Q: The target is a bacterial WYL domain-containing protein: MIVETPLKFVYKNWKNETKERTVVPIGVWHGKTEFHPEEQWFLKARDLEKGEERDFALLDIQKFVKA

The starting nanobody, numbered sequentially along its chain, is: DVQLVESGGGLVQPGGSLRLSCAASGFISSIKAMGWFRQAPGKEREFIGAIILPGGRTFYAVSVKGRFTISRDNSKNTLYLQMNSLRPEDTAVYYCAAGRRSSTTGRVIRYWGQGTLVTVSS

The predicted pose of the binder on its target:
């Protein structure tokens, strides 16, 4: 198993709450999710804090943070 | 209110290189991400890669990773796609795309260029 370098960014969720996320990137795709019914770009990544895979809308990433 | 114009397409031999440009104009200060898609005849539009404009981080589809590079020139509001090691299967119409959220509704607003044809053939 190859582990990608962790990526850290400030993310704005659907409730307009912003929070720093630390993730291991898996890939980028274009489509829809249950939380984002409109087609857009997503970062699929494993959220290291939650221990699960998540899809982050690229348009909601506010800035990248140095790890 | 955003216009995207692609250029740089053409005929190239297998193994060759080509750089596409996408000039953005209009209300571009609200754009958060830009990217490239392609569509070959009779196929669905395929995602190639994207750049997140805050911070400039780039991401690529597996099919082009290591061969294609996205960059941008902020002074000219131009997005580039450098394509190296081109193969016949890269033949397609290439589209520039941009995205933002509406400040009033939160909906995704997407903009597309008209496309530029790339043909990879002997």
């Amino acid at each position: 198993m190859i582990v990608e370098t962790p990526l850290k960014f400030v993310y704005k969720n659907w409730k307009n709450e912003t929070k720093e996320r630390t993730v291991v990137p898996i890939g980028v795709w274009h489509g829809k999710t249950e939380f984002h019914p409109e087609e857009q770009w997503f970062l699929k990544a494993r959220d290291l804090e939650k221990g699960e895979e998540r899809d982050f809308a690229l348009l909601d990433i506010q800035k990248f943070v140095k790890a | 209110d955003v216009q995207l114009v692609e250029s740089g397409g053409g005929l190239v031999q297998p193994g060759g290189s080509l750089r596409l440009s996408c000039a953005a104009s209009g209300f571009i200060s609200s754009i958060k991400a830009m990217g490239w898609f392609r569509q070959a005849p009779g196929k669905e539009r395929e995602f190639i890669g994207a750049i997140i404009l805050p911070g400039g981080r780039t991401f690529y589809a597996v099919s082009v990773k290591g061969r294609f590079t996205i960059s941008r020139d902020n002074s000219k509001n131009t997005l580039y796609l450098q394509m190296n090691s081109l193969r016949p299967e890269d033949t397609a119409v290439y589209y520039c795309a941009a995205g933002r959220r509406s400040s009033t509704t939160g909906r995704v607003i997407r903009y597309w260029g008209q496309g530029t044809l790339v043909t990879v053939s002997s």

A: All structures and effects on binding described here are computed predictions, not laboratory measurements.

Q: What happens with the binder changes A50->Q/I52->S/R100->Y?

A: This candidate ranks lower than the start, which remains the working design. Binder A50 originally rests against target W41, and I52 against target L58 and F64, while R100 only grazes target L59. Polar replacements may suit those hydrophobic surfaces poorly, but the candidate cannot be placed reliably.

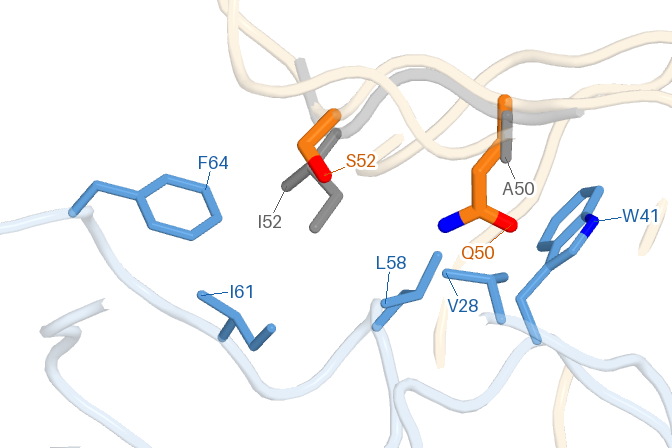
A50->Q/I52->S is overlaid on the earlier pose near target W41, L58 and F64, with old side chains gray, new ones orange and target residues blue. Throughout, dashed lines are the polar contacts of just the one model drawn; the discussion ignores those that don't recur across predictions.

Q: And P54->I/R57->I/G99->A?

A: The rank is about level, so nothing is kept. Binder R57 starts against target F64, while P54 and G99 hardly reach the target. The new binding geometry is too uncertain to interpret.

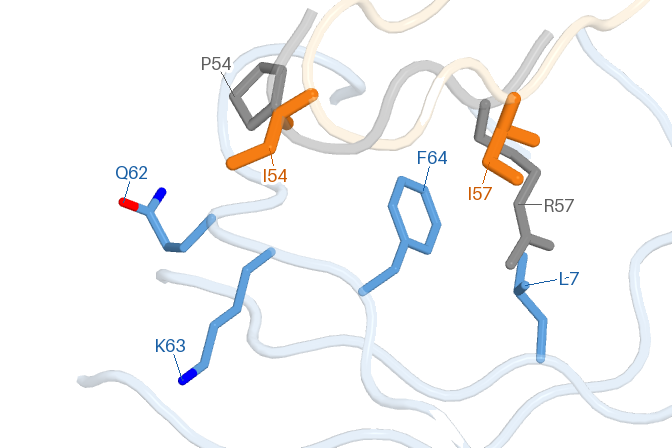
R57->I/P54->I is shown near target L7, Q62 and F64.

Q: How does K32->A/P54->S/V108->N fare?

A: It ranks lower and is dropped. Binder K32 and P54 contribute little contact, but V108 lies against target E38, Q40 and L59. Polar asparagine may fit there less well, though no dependable pose confirms this.

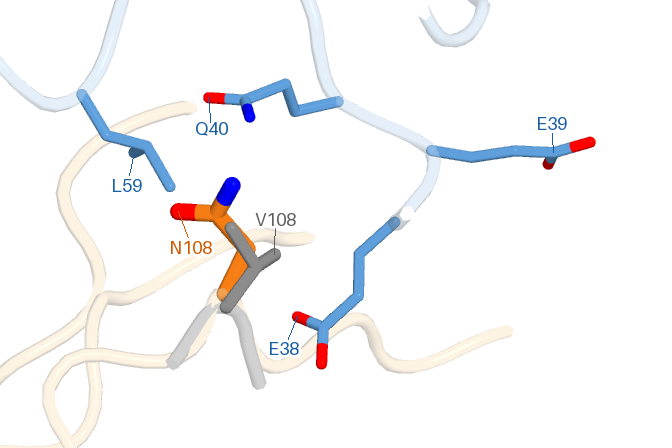
V108->N is shown beside target E38, Q40 and L59.

Q: What about R57->Y/R110->Q?

A: It roughly ties with the working design, which stays. Binder Y57 adds target L7 to the F64 contact. Binder Q110 trades a salt bridge with target E39 for hydrogen bonds to that residue's backbone and to target H30, while binder A50 loses target W41. Gains and losses may cancel.

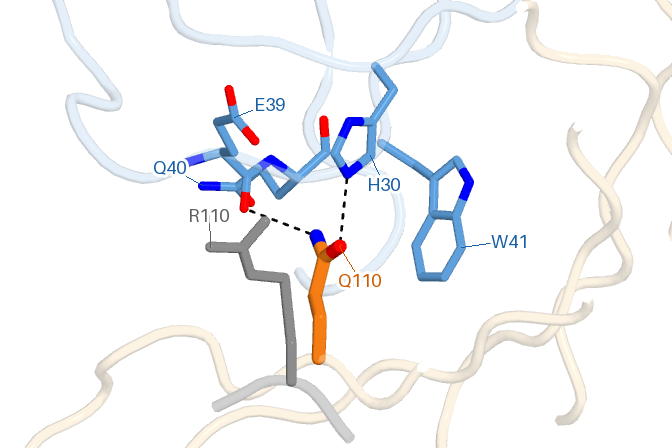
R110->Q appears with target H30, E39 and W41.

Q: Where does A33->Y/R57->L/A97->M land?

A: At about the same rank, and it is not adopted. The small binder residues A33 and A97 both touch target W41, and R57 touches target F64. Without a trustworthy pose, how the replacements fit is unclear.

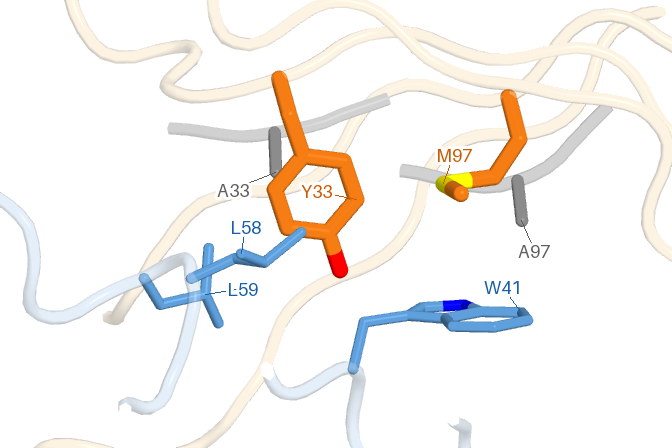
A33->Y/A97->M is shown around target W41, L58 and L59.

Q: What does R57->V/V108->R do?

A: The candidate ranks lower and is set aside. It shortens the binder side chain on target F64 and puts a long, charged one where valine meets target E38, Q40 and L59. Either could disturb packing, but the new arrangement is unresolved.

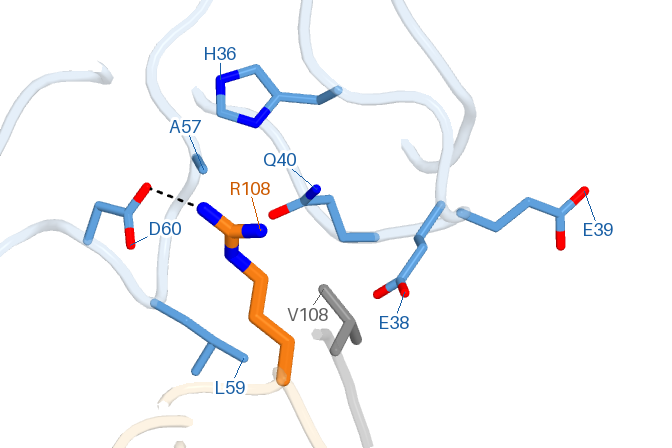
V108->R is drawn with target E38, Q40, L59 and D60.

Q: And I52->L/G56->D?

A: The rank hardly moves, so the start stays. Binder L52 keeps target L58 and F64 and also reaches I61, while binder position 56 makes no lasting contact either way. The extra hydrophobic contact brings no evident benefit in this pairing.

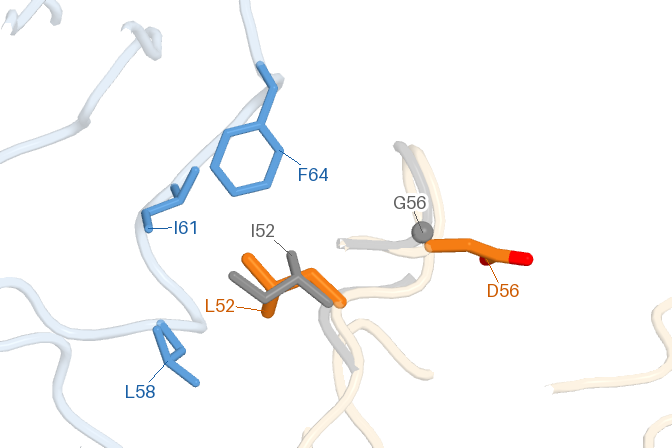
I52->L/G56->D appears with target L58, I61 and F64.

Q: What comes of I52->L/R57->K/G99->L?

A: This candidate ranks far higher and becomes the working design. Binder L99 lies against target W41 and L59, which glycine scarcely reached. Binder L52 again adds target I61, and K57 spans target L7 and F64. Elsewhere, binder K32 gains hydrogen bonds to the target backbone at L59 and I61, and the backbone of binder R45 bonds to target H30, although binder R101 loses its bond to target Q40.

Leucine at 99 plausibly fills a hydrophobic gap, but the changes arrive together and none can take sole credit.

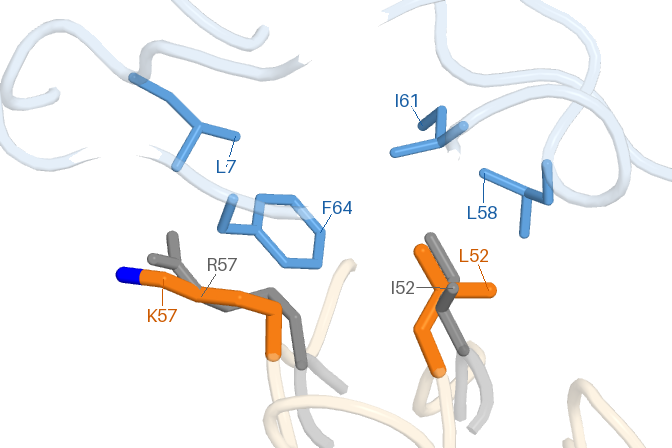
I52->L/R57->K is shown against target L7, L58, I61 and F64.

Q: How about K32->A/K57->Y/L99->K?

A: It ranks far lower and is discarded. Alanine cannot make binder K32's hydrogen bonds, and lysine at 99 brings a charge to where leucine covered target W41 and L59. Tyrosine at 57 appeared earlier in a level candidate, so the other changes seem likelier causes, though there is no reliable pose to check.

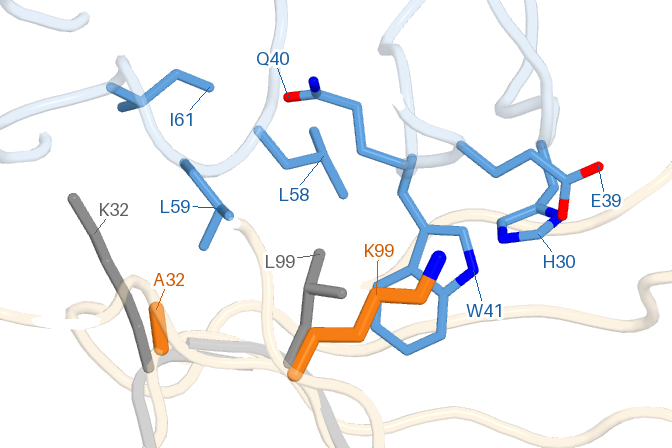
L99->K/K32->A is drawn near target W41, L59 and I61.

Q: What is the result of K32->N/P54->I?

A: A higher rank, and both changes carry forward. Binder N32 still touches target L59 but gives up lysine's bonds to the target backbone, and I54 only brushes target Q62 and F64. Binder F59 shifts from target V28 to L58, and binder L99 gains target Q40. Meanwhile, binder R45 loses its bond to target H30, and binder R110 its salt bridge to target E39. Better packing may compensate, but these contacts do not clearly explain the gain.

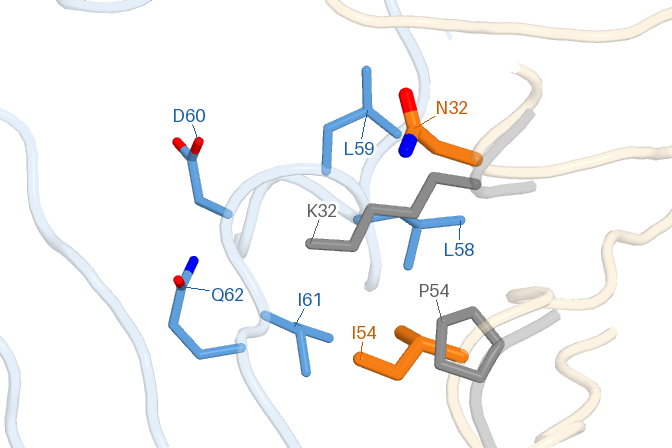
K32->N/P54->I appears beside target L59, I61 and Q62.

Q: And T58->A/S102->D/R110->E?

A: This ranks higher and is the new working design. Where binder R110 leaned on target E39, E110 hydrogen-bonds to target H30 and W41 and rests against H30. A carboxylate can accept bonds from the NH groups of both rings, which may outweigh the like charge of nearby E39 and binder L99's loss of target Q40. Binder positions 58 and 102 make no steady contact before or after, though indirect effects remain possible.

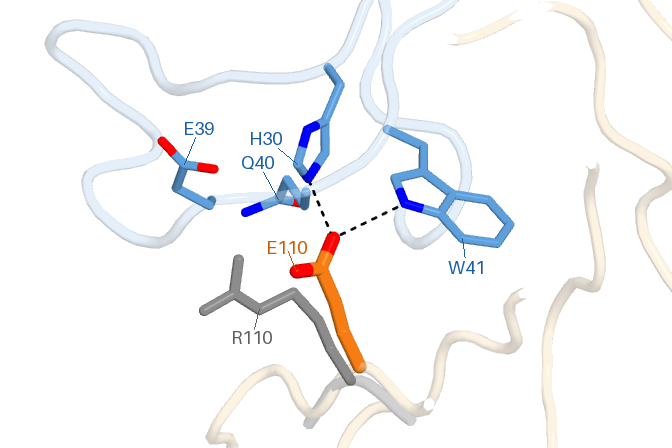
R110->E is shown among target H30, E39 and W41.

Q: How does K57->R/V108->L/E110->F compare?

A: It ranks far lower, so the working design stands. Binder R57 keeps lysine's partners, but L108 and R101 both lose target L59. Binder F110 touches target H30, E39, Q40 and W41, yet cannot form glutamate's hydrogen bonds. Broader contact seems a poor substitute for those bonds and the L59 packing.

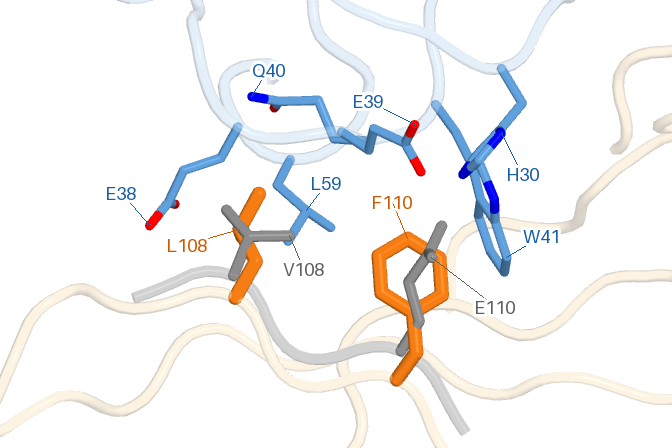
E110->F/V108->L is drawn with target H30, E38, W41 and L59.

Q: What about L52->F/L99->F?

A: The pair ranks far lower and is rejected. Binder L52 fits against target L58, I61 and F64, and binder L99 against target W41 and L59. Phenylalanine is also hydrophobic, so its size and rigid shape may be the problem, but the model settles on no clear pose.

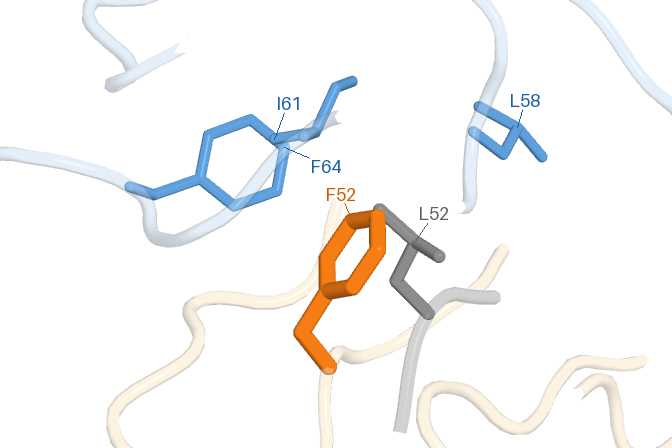
L52->F appears near target L58, I61 and F64.

Q: What follows from A98->V/R101->Y/E110->T?

A: A far lower rank, and none is retained. Binder Y101 stays on target L59 but loses arginine's salt bridge to target D60. The shorter binder T110 loses the hydrogen bonds to target H30 and W41, while position 98 only skims W41 either way. The missing polar contacts are the likely cost.

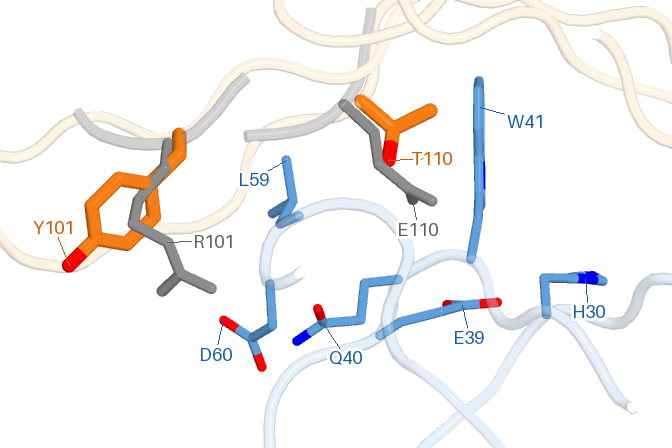
E110->T/R101->Y is shown with target H30, W41, L59 and D60.

Q: And N32->V/L99->W?

A: This candidate also ranks far lower and is dropped. Binder N32 and L99 both meet target L59 in the working design. Tryptophan may overfill the space beside target W41, echoing the phenylalanine candidate, but its placement is uncertain and V32 could share the blame.

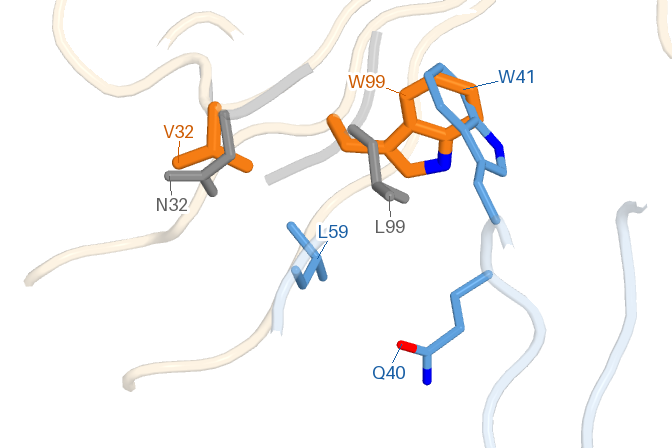
L99->W/N32->V is overlaid on the earlier pose near target Q40, W41 and L59.

Q: Where does K57->V/V108->R rank?

A: Lower, leaving the working design in place. Binder V57 keeps target F64 but loses L7. Binder R108 forms a salt bridge with target E38 but loses valine's backbone hydrogen bond to it. Elsewhere, binder F59 and Y60 gain contacts with target V28, while binder E110 no longer rests against target H30. The new contacts apparently do not repay the losses.

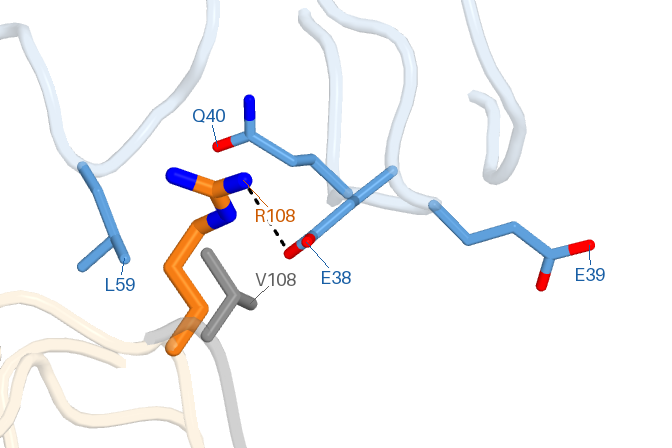
V108->R appears beside target E38, Q40 and L59.

Q: What happens with I54->S/A98->K/V108->Y?

A: It ranks lower and is not kept. Binder Y108 preserves valine's contacts, and positions 54 and 98 stay marginal. Binder R101 loses target L59, while binder L99 regains target Q40. These small shifts leave the decline largely unexplained.

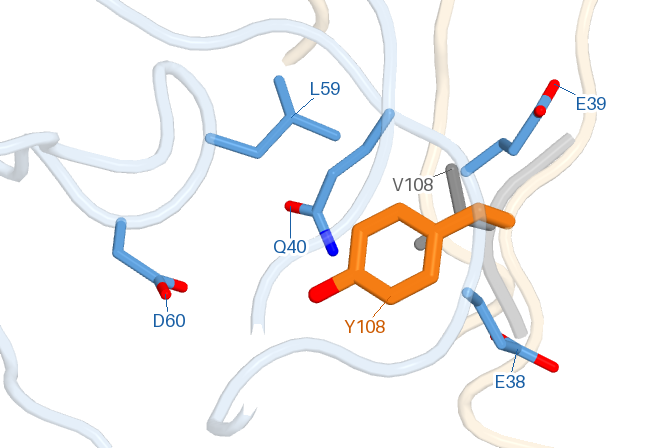
V108->Y is drawn with target E38, Q40 and L59.

Q: Which design is best overall?

A: The one carrying K32->N/I52->L/P54->I/R57->K/T58->A/G99->L/S102->D/R110->E ranks far higher than the start and has a confidently predicted interface.

Its sequence is: DVQLVESGGGLVQPGGSLRLSCAASGFISSINAMGWFRQAPGKEREFIGAILLIGGKAFYAVSVKGRFTISRDNSKNTLYLQMNSLRPEDTAVYYCAALRRDSTTGRVIEYWGQGTLVTVSS

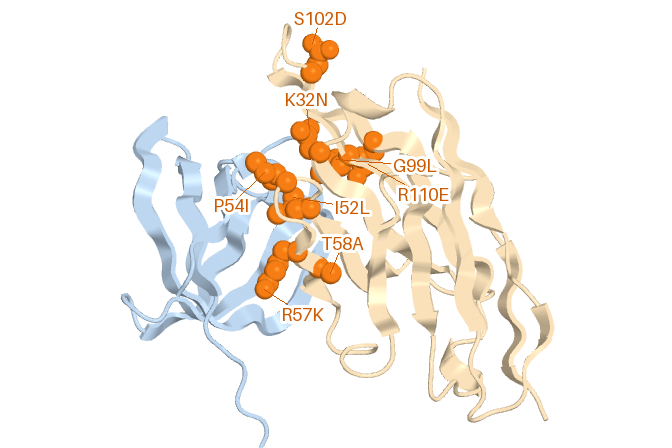
The final complex shows the target in pale blue and the binder in pale orange, with changed side chains as orange spheres.

Q: What does this target want from a binder?

A: The predictions favor closely fitted hydrophobic cover. Target W41 is surrounded by binder A33, F37, F47, A50, A97 and L99, with L99 also reaching target L59 alongside binder N32. Binder L52, K57 and F59 together cover target L7, L58, I61 and F64.

Around that core, they favor glutamate at binder 110 for hydrogen bonds to target H30 and W41, arginine at 101 for target D60, and compact valine at 108, touching target L59 with its backbone bonded to target E38.

They disfavor candidates with aromatics at binder 52 or 99, a charge at 99, replacements for V108, or loss of the polar contacts at 101 and 110. Each of these preferences is inferred from changes made in combination.